# Nanobody variants against a Bacillaceae thioredoxin family protein

The nanobody covered a surface of loops and helices on its target, a thioredoxin family protein from Bacillaceae. The site comprised a loop bearing a leucine, a largely helical stretch mixing nonpolar, polar and charged side chains, and a second loop with accessible backbone groups. All structures, and every gain, loss or tie described here, were computed rather than measured.

Target sequence: MRKLSLDHIEETVQKQTYAALYLFTPLCGTCLVAGKMVDVTEKLFPQVAFIKADLNYIPAIADRYAVESVPCMLLFHTGRLVNKIYAFQSVPYLHEELNHLIRADSI

Starting nanobody: QWQLVESGGGLVQAGGSLRLSCTASGFTLSTWTVGWYRQTAGNEREWVAFITIYGGTDYADSVKGRFTISRDNAKNTVYLQMNSLKPEDTAVYYCAAISSETGRFSWGQGTPVTVSS

Co-folded model of the target and the binder:
């Protein structure tokens, strides 16, 4: 994960219909809790490509998507950023946000 | 209010050394992971090194053995000692800090480094 390049992340985001990019740092206590919620949510959404990246190695992501803090999850539809989550709240909350992402085609 | 300020950049001959400084104002760096990054024209910022709140360090392969990151909490400052500089090290160098407690982060404005051949 810490060896992921910005080019690799962007390639994945562009090639997948649904992508979730989870940004964290190893020494962030709230990232530990959020990361567990993301891990559970990932198992519920096999149609979404989850990428988990240590922001210390890829700061350009913060510039590109105006990320102001970690933890942060960026949701992409067809390569376009459609949601930016800082308050993870709960697994049911993330489940609903991911449902909105995969259902955006019908709207 | 919260600011990181880089200094120490400039023009240096290949094989030379520079020490960059990253000083925080408005907050205390001792609880923040601090990294150095660099950017050349037309490219994204590239990670160079970081230092954790406990003093653990990591370096990009391209700078291992030549660059050393260090922290002086009494001066609220992080340093990047750059030795054996190459023309390929020419870039604008930025520091950034990420709070281990809150996950907030801050960027510096950048300090240009030019390494002539």
């Amino acid at each position: 994960m810490r060896k992921l390049s910005l080019d690799h992340i962007e390639e994945t985001v562009q090639k997948q219909t649904y992508a979730a990019l989870y940004l964290f740092t190893p020494l962030c206590g709230t990232c530990l809790v959020a990361g567990k919620m993301v891990d559970v949510t990932e198992k519920l959404f096999p149609q979404v490509a989850f990428i988990k990246a240590d922001l210390n190695y890829i700061p350009a992501i913060a510039d590109r998507y105006a990320v102001e803090s970690v933890p942060c999850m960026l949701l992409f539809h067809t390569g376009r950023l459609v949601n930016k989550i800082y308050a993870f709240q709960s697994v049911p909350y993330l489940h609903e946000e991911l449902n909105h992402l995969i259902r955006a085609d019908s709207i | 209010q919260w600011q990181l300020v880089e200094s120490g950049g400039g023009l240096v001959q290949a094989g030379g050394s520079l020490r960059l400084s990253c000083t925080a104002s408005g907050f205390t760096l001792s609880t923040w992971t601090v990294g150095w990054y660099r950017q050349t024209a037309g490219n994204e910022r590239e990670w160079v090194a970081f230092i954790t709140i406990y003093g653990g360090t990591d370096y990009a392969d391209s700078v291992k053995g030549r660059f050393t990151i260090s922290r002086d909490n009494a001066k609220n400052t992080v340093y990047l000692q750059m030795n054996s500089l190459k023309p390929e090290d020419t870039a604008v160098y930025y520091c950034a800090a990420i709070s281990s407690e809150t996950g907030r982060f801050s960027w510096g404005q950048g300090t240009p480094v030019t390494v002539s051949s």

Residues were numbered sequentially along each chain, not by an antibody scheme. Initially, the binder's CDR2 loop met target L27, N56 and Y57, while its CDR3 spanned the site from target T25 to V70. Framework residues covered the helical stretch from target N56 to R64. Every swap was made in the binder, and each variant was built on and compared with the best design so far, called the reference.

Variant 1. Swapping Y to W at position 54 and D to R at position 58, both in CDR2, lowered predicted affinity. Y54 had rested against target L27, and D58 had hydrogen-bonded to target Y57. The variant could not be placed reliably, so its new contacts were unknown, and the effects of the two swaps were not separated.

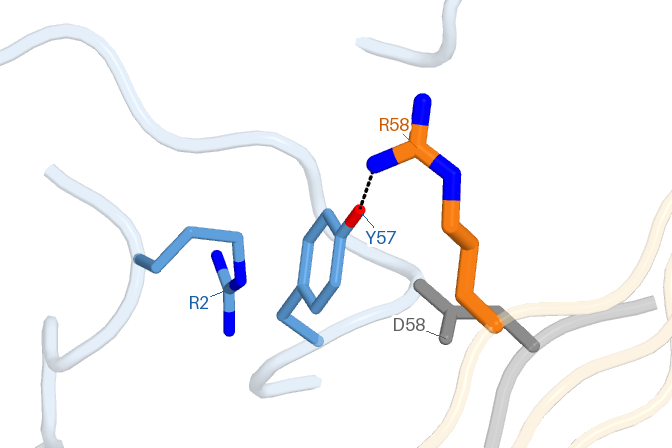
D to R at position 58 near target R2 and Y57, with the old side chain gray, the new one orange and target residues blue. The close-ups each come from a single predicted structure, whose polar contacts are dashed; the text follows the consensus of the predictions, so the two can differ.

Variant 2. With T to F at position 33, in CDR1, the nanobody was predicted to bind more weakly. T33 had only grazed target L27 and N56. No dependable complex emerged, but the phenyl ring may have needed more room than this spot offered.

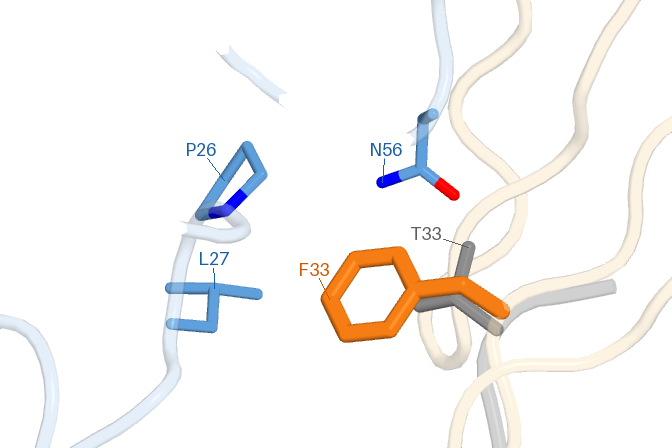
T to F at position 33, beside target P26, L27 and N56.

Variant 3. T to Y at position 33 was also inferior by the score. The light contact with target L27 and N56 again gave way to an uncertain placement. Adding a hydroxyl did not rescue the ring, which suggested a problem of size more than polarity.

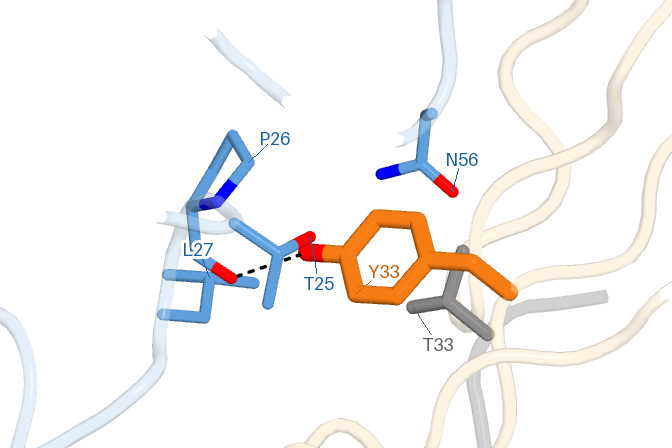
T to Y at position 33, beside target T25, P26, L27 and N56.

Variant 4. Predicted affinity was higher after F to L at position 50, in CDR2, and this variant became the reference. Leucine lay against target N56 and Y57, as phenylalanine had, and its smaller, more flexible side chain may have fitted them better. Elsewhere, binder R45 gained contact with target P59, and binder T52 lost contact with target L27. Binder E44 left target L6 and approached the like-charged target E10.

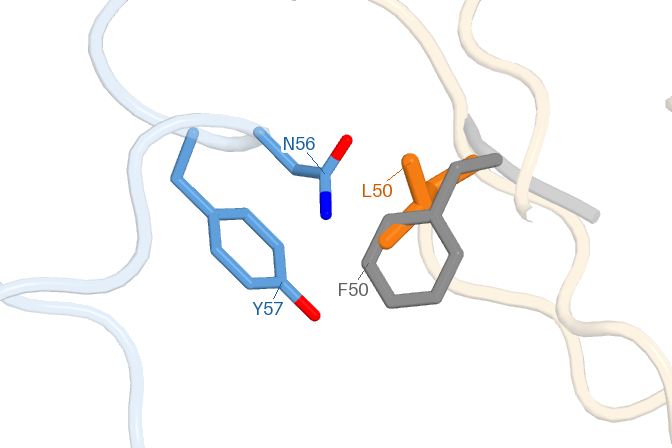
F to L at position 50, with target N56 and Y57.

Variant 5. Combining T to N at position 33 with D to Y at position 58 gave much lower predicted affinity. In the reference, T33 brushed target N56 and D58 formed a salt bridge with target K3. Neutral tyrosine could not keep that charge pair, a plausible cost, although the unresolved binding mode and the second swap left the cause open.

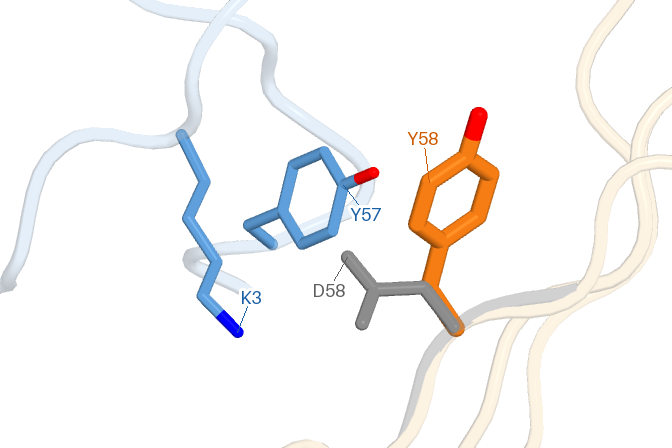
D to Y at position 58, overlaid on the earlier design's pose near target K3 and Y57.

Variant 6. A design carrying Y to F at position 59 in CDR2 and R to P at position 104 in CDR3 was far inferior by the score. Y59 had made marginal contact with target K3, as had R104 with target E68 and S69. These slight contacts did not explain the loss, and the new ones could not be established. Proline restricts the backbone and may have distorted CDR3, but it was not tested alone.

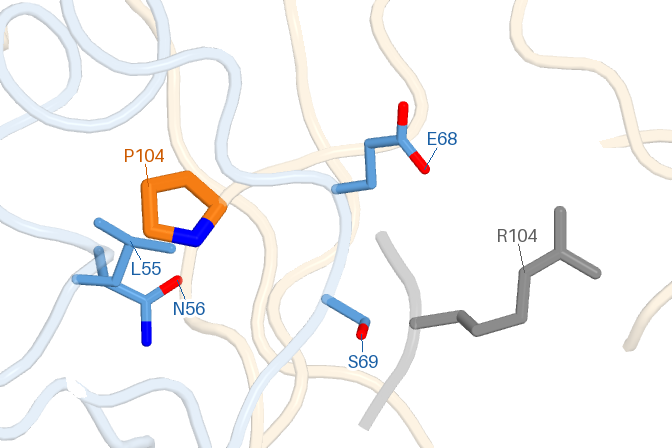
R to P at position 104, overlaid on the earlier design's pose near target L55, N56, E68 and S69.

Variant 7. With S to W at position 100 and F to E at position 105, both in CDR3, binding was predicted to be much weaker. S100 had skimmed target L27, C28 and G29, whereas F105 had nestled among target L55, A62, V67, E68 and S69. No reliable arrangement was found. Either tryptophan's bulk or glutamate's charge in a partly nonpolar patch could have been responsible.

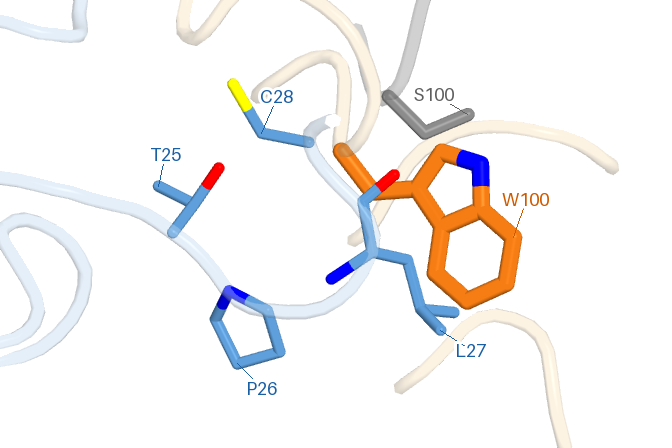
S to W at position 100, overlaid on the earlier design's pose near target T25 to C28.

Variant 8. Pairing Y to W at position 54 with G to D at position 103, in CDR3, sharply lowered predicted affinity. Y54 had contacted target L27, and G103 had shared a main-chain hydrogen bond with target V70. The variant's position was uncertain. An added side chain may have hindered that close backbone approach, although the tryptophan could also have contributed.

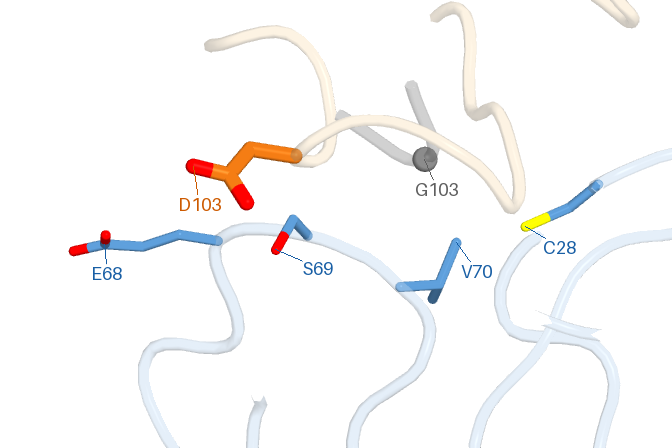
G to D at position 103, overlaid on the earlier design's pose near target C28, E68, S69 and V70.

Variant 9. The single swap F to R at position 105 was far inferior by the score. It removed the ring lying against target L55, A62 and V67 and yielded no trustworthy complex. Alongside variant 7, this suggested that the patch accommodated neither positive nor negative charge well.

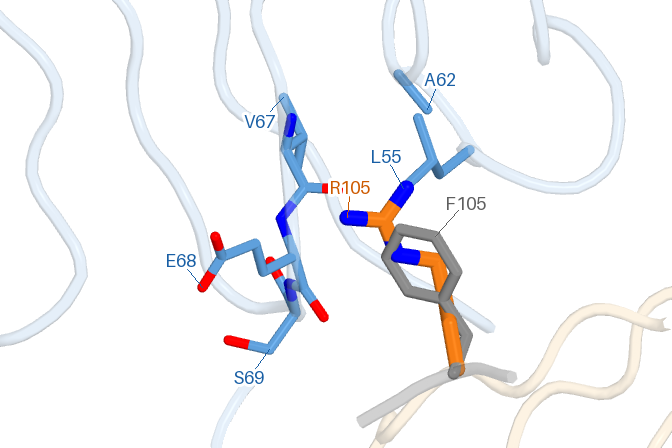
F to R at position 105, overlaid on the earlier design's pose near target L55, A62, V67, E68 and S69.

Variant 10. Made alone, D to R at position 58 left predicted affinity much lower. The swap replaced the acidic partner of target K3 with another positive charge. Repulsion or the lost salt bridge was a likely cause, though the modelled geometry was too uncertain to confirm either.

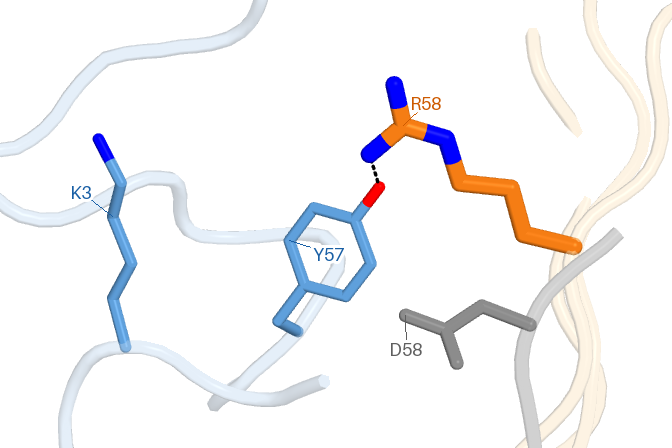
D to R at position 58, with target K3 and Y57.

Variant 11. After T to A at position 33, predicted affinity was essentially unchanged, and the reference was retained. Alanine had no persistent target contact where threonine had grazed target N56. Binder F105 gained contact with target P59, while binder R45 lost both that contact and its salt bridge with target D63. The hydrogen bond from binder G103 to target V70 also disappeared. Position 33 seemed to tolerate shrinking better than enlargement.

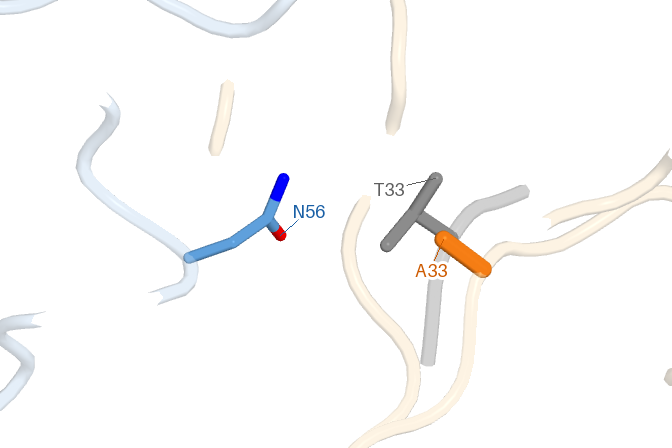
T to A at position 33, beside target N56.

Variant 12. The nanobody with T to A at position 57 and S to V at position 100 was predicted to bind more tightly, and both swaps were carried forward. Position 57, in CDR2, had no lasting target contact before or after. V100 packed against target L27, which serine had only skimmed, and binder I98 gained packing against target L55. The added nonpolar contact was the more evident explanation, but neither swap was isolated.

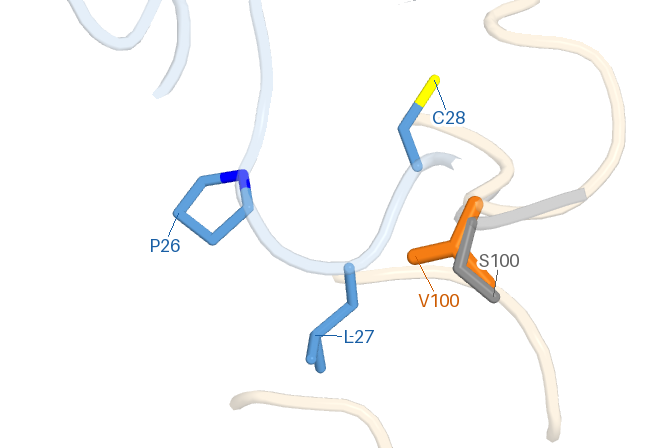
S to V at position 100, with target P26, L27 and C28.

Variant 13. Swapping F to L at position 105 gave much higher predicted affinity and a new reference. In the preceding reference, F105 had packed against target L55 and A62 and formed a main-chain hydrogen bond with target E68. Leucine kept only the hydrogen bond, so the contacts did not explain the gain. A smaller, still nonpolar side chain may have let CDR3 settle with less strain.

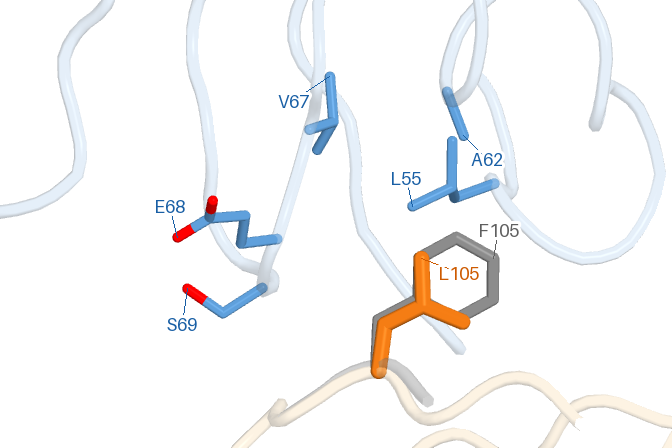
F to L at position 105, with target L55, A62, V67, E68 and S69.

Variant 14. With L to Y at position 50, the design was predicted to bind much more weakly. Both side chains lay against target N56 and Y57, so the contact partners alone offered no explanation. Taken with variant 4, the result suggested that this space suited leucine better than an aromatic ring.

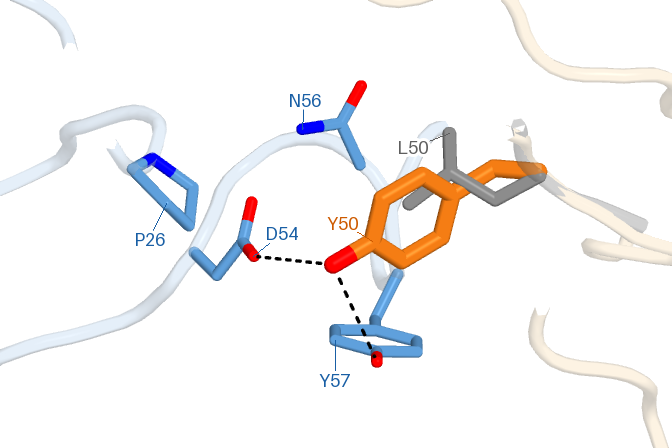
L to Y at position 50, with target P26, D54, N56 and Y57.

Variant 15. G to E at position 103 proved far inferior by the score. Glycine had hydrogen-bonded to the backbone of target V70, whereas the glutamate variant had no well-defined binding mode. As with aspartate in variant 8, added bulk, reduced flexibility or a negative charge near target E68 may have interfered.

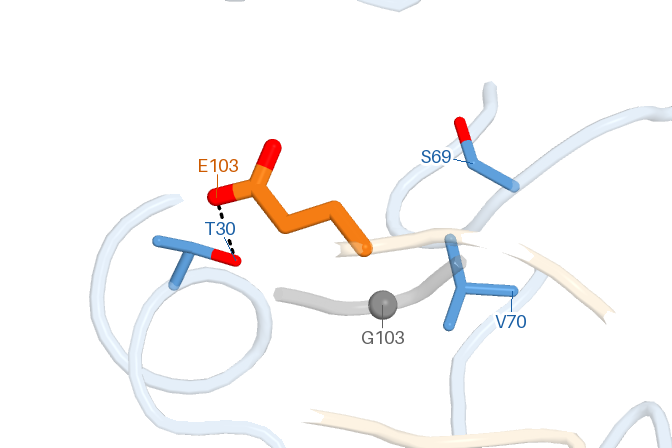
G to E at position 103, with target T30, S69 and V70.

Variant 16. Following I to K at position 98, in CDR3, predicted affinity was much lower. I98 had sat against target T25 and L55, and the lysine variant could not be positioned with confidence. Burying a charge in this largely nonpolar contact was probably costly.

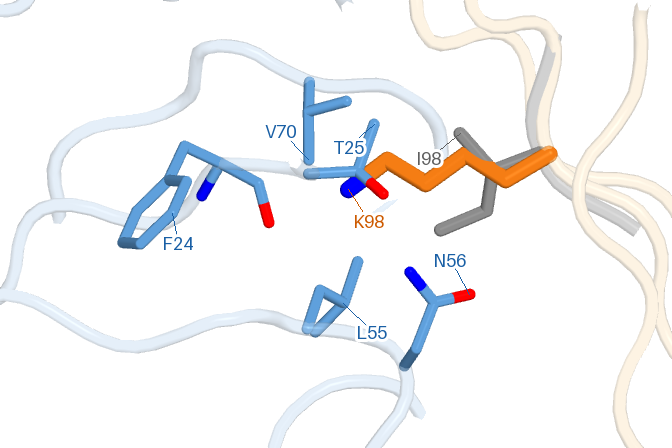
I to K at position 98, overlaid on the earlier design's pose near target F24, T25, L55, N56 and V70.

Variant 13 was the best design overall, with a confidently modelled interface and much higher predicted affinity than the start. It carried F to L at position 50, T to A at position 57, S to V at position 100 and F to L at position 105.

Final nanobody: QWQLVESGGGLVQAGGSLRLSCTASGFTLSTWTVGWYRQTAGNEREWVALITIYGGADYADSVKGRFTISRDNAKNTVYLQMNSLKPEDTAVYYCAAISVETGRLSWGQGTPVTVSS

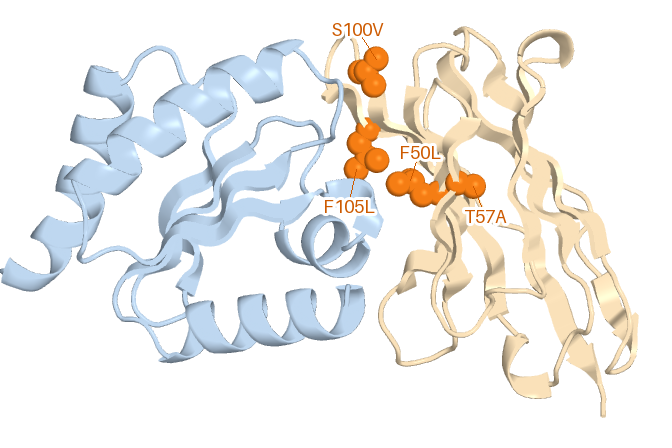
The final complex, with the target pale blue, the binder pale orange and side chains differing from the start as orange spheres.

Against this target, the predictions favored moderately sized aliphatic side chains on the binder: L50 against target N56 and Y57, I98 against target T25 and L55, and L105 with its backbone bonded to target E68. Binder V100, which joined I53 and Y54 around target L27, fitted this pattern but was supported only by a paired swap. The predictions also favored keeping glycine at position 103, next to target V70, and aspartate at position 58, within reach of target Y57 or K3.

The framework, left unedited, completed the modelled interface. Its aromatic Y37, W47 and W107 covered target N56, Y57 and P59, while its E44 and R45 formed salt bridges with target R64 and D63, respectively. The binder changes that the predictions disfavored were aromatic rings at positions 33 and 50, arginine at 58, and the charged residues tried at 98, 103 and 105. Proline at 104 and tryptophan at 54 or 100 remained suspect, having been tried only alongside other swaps.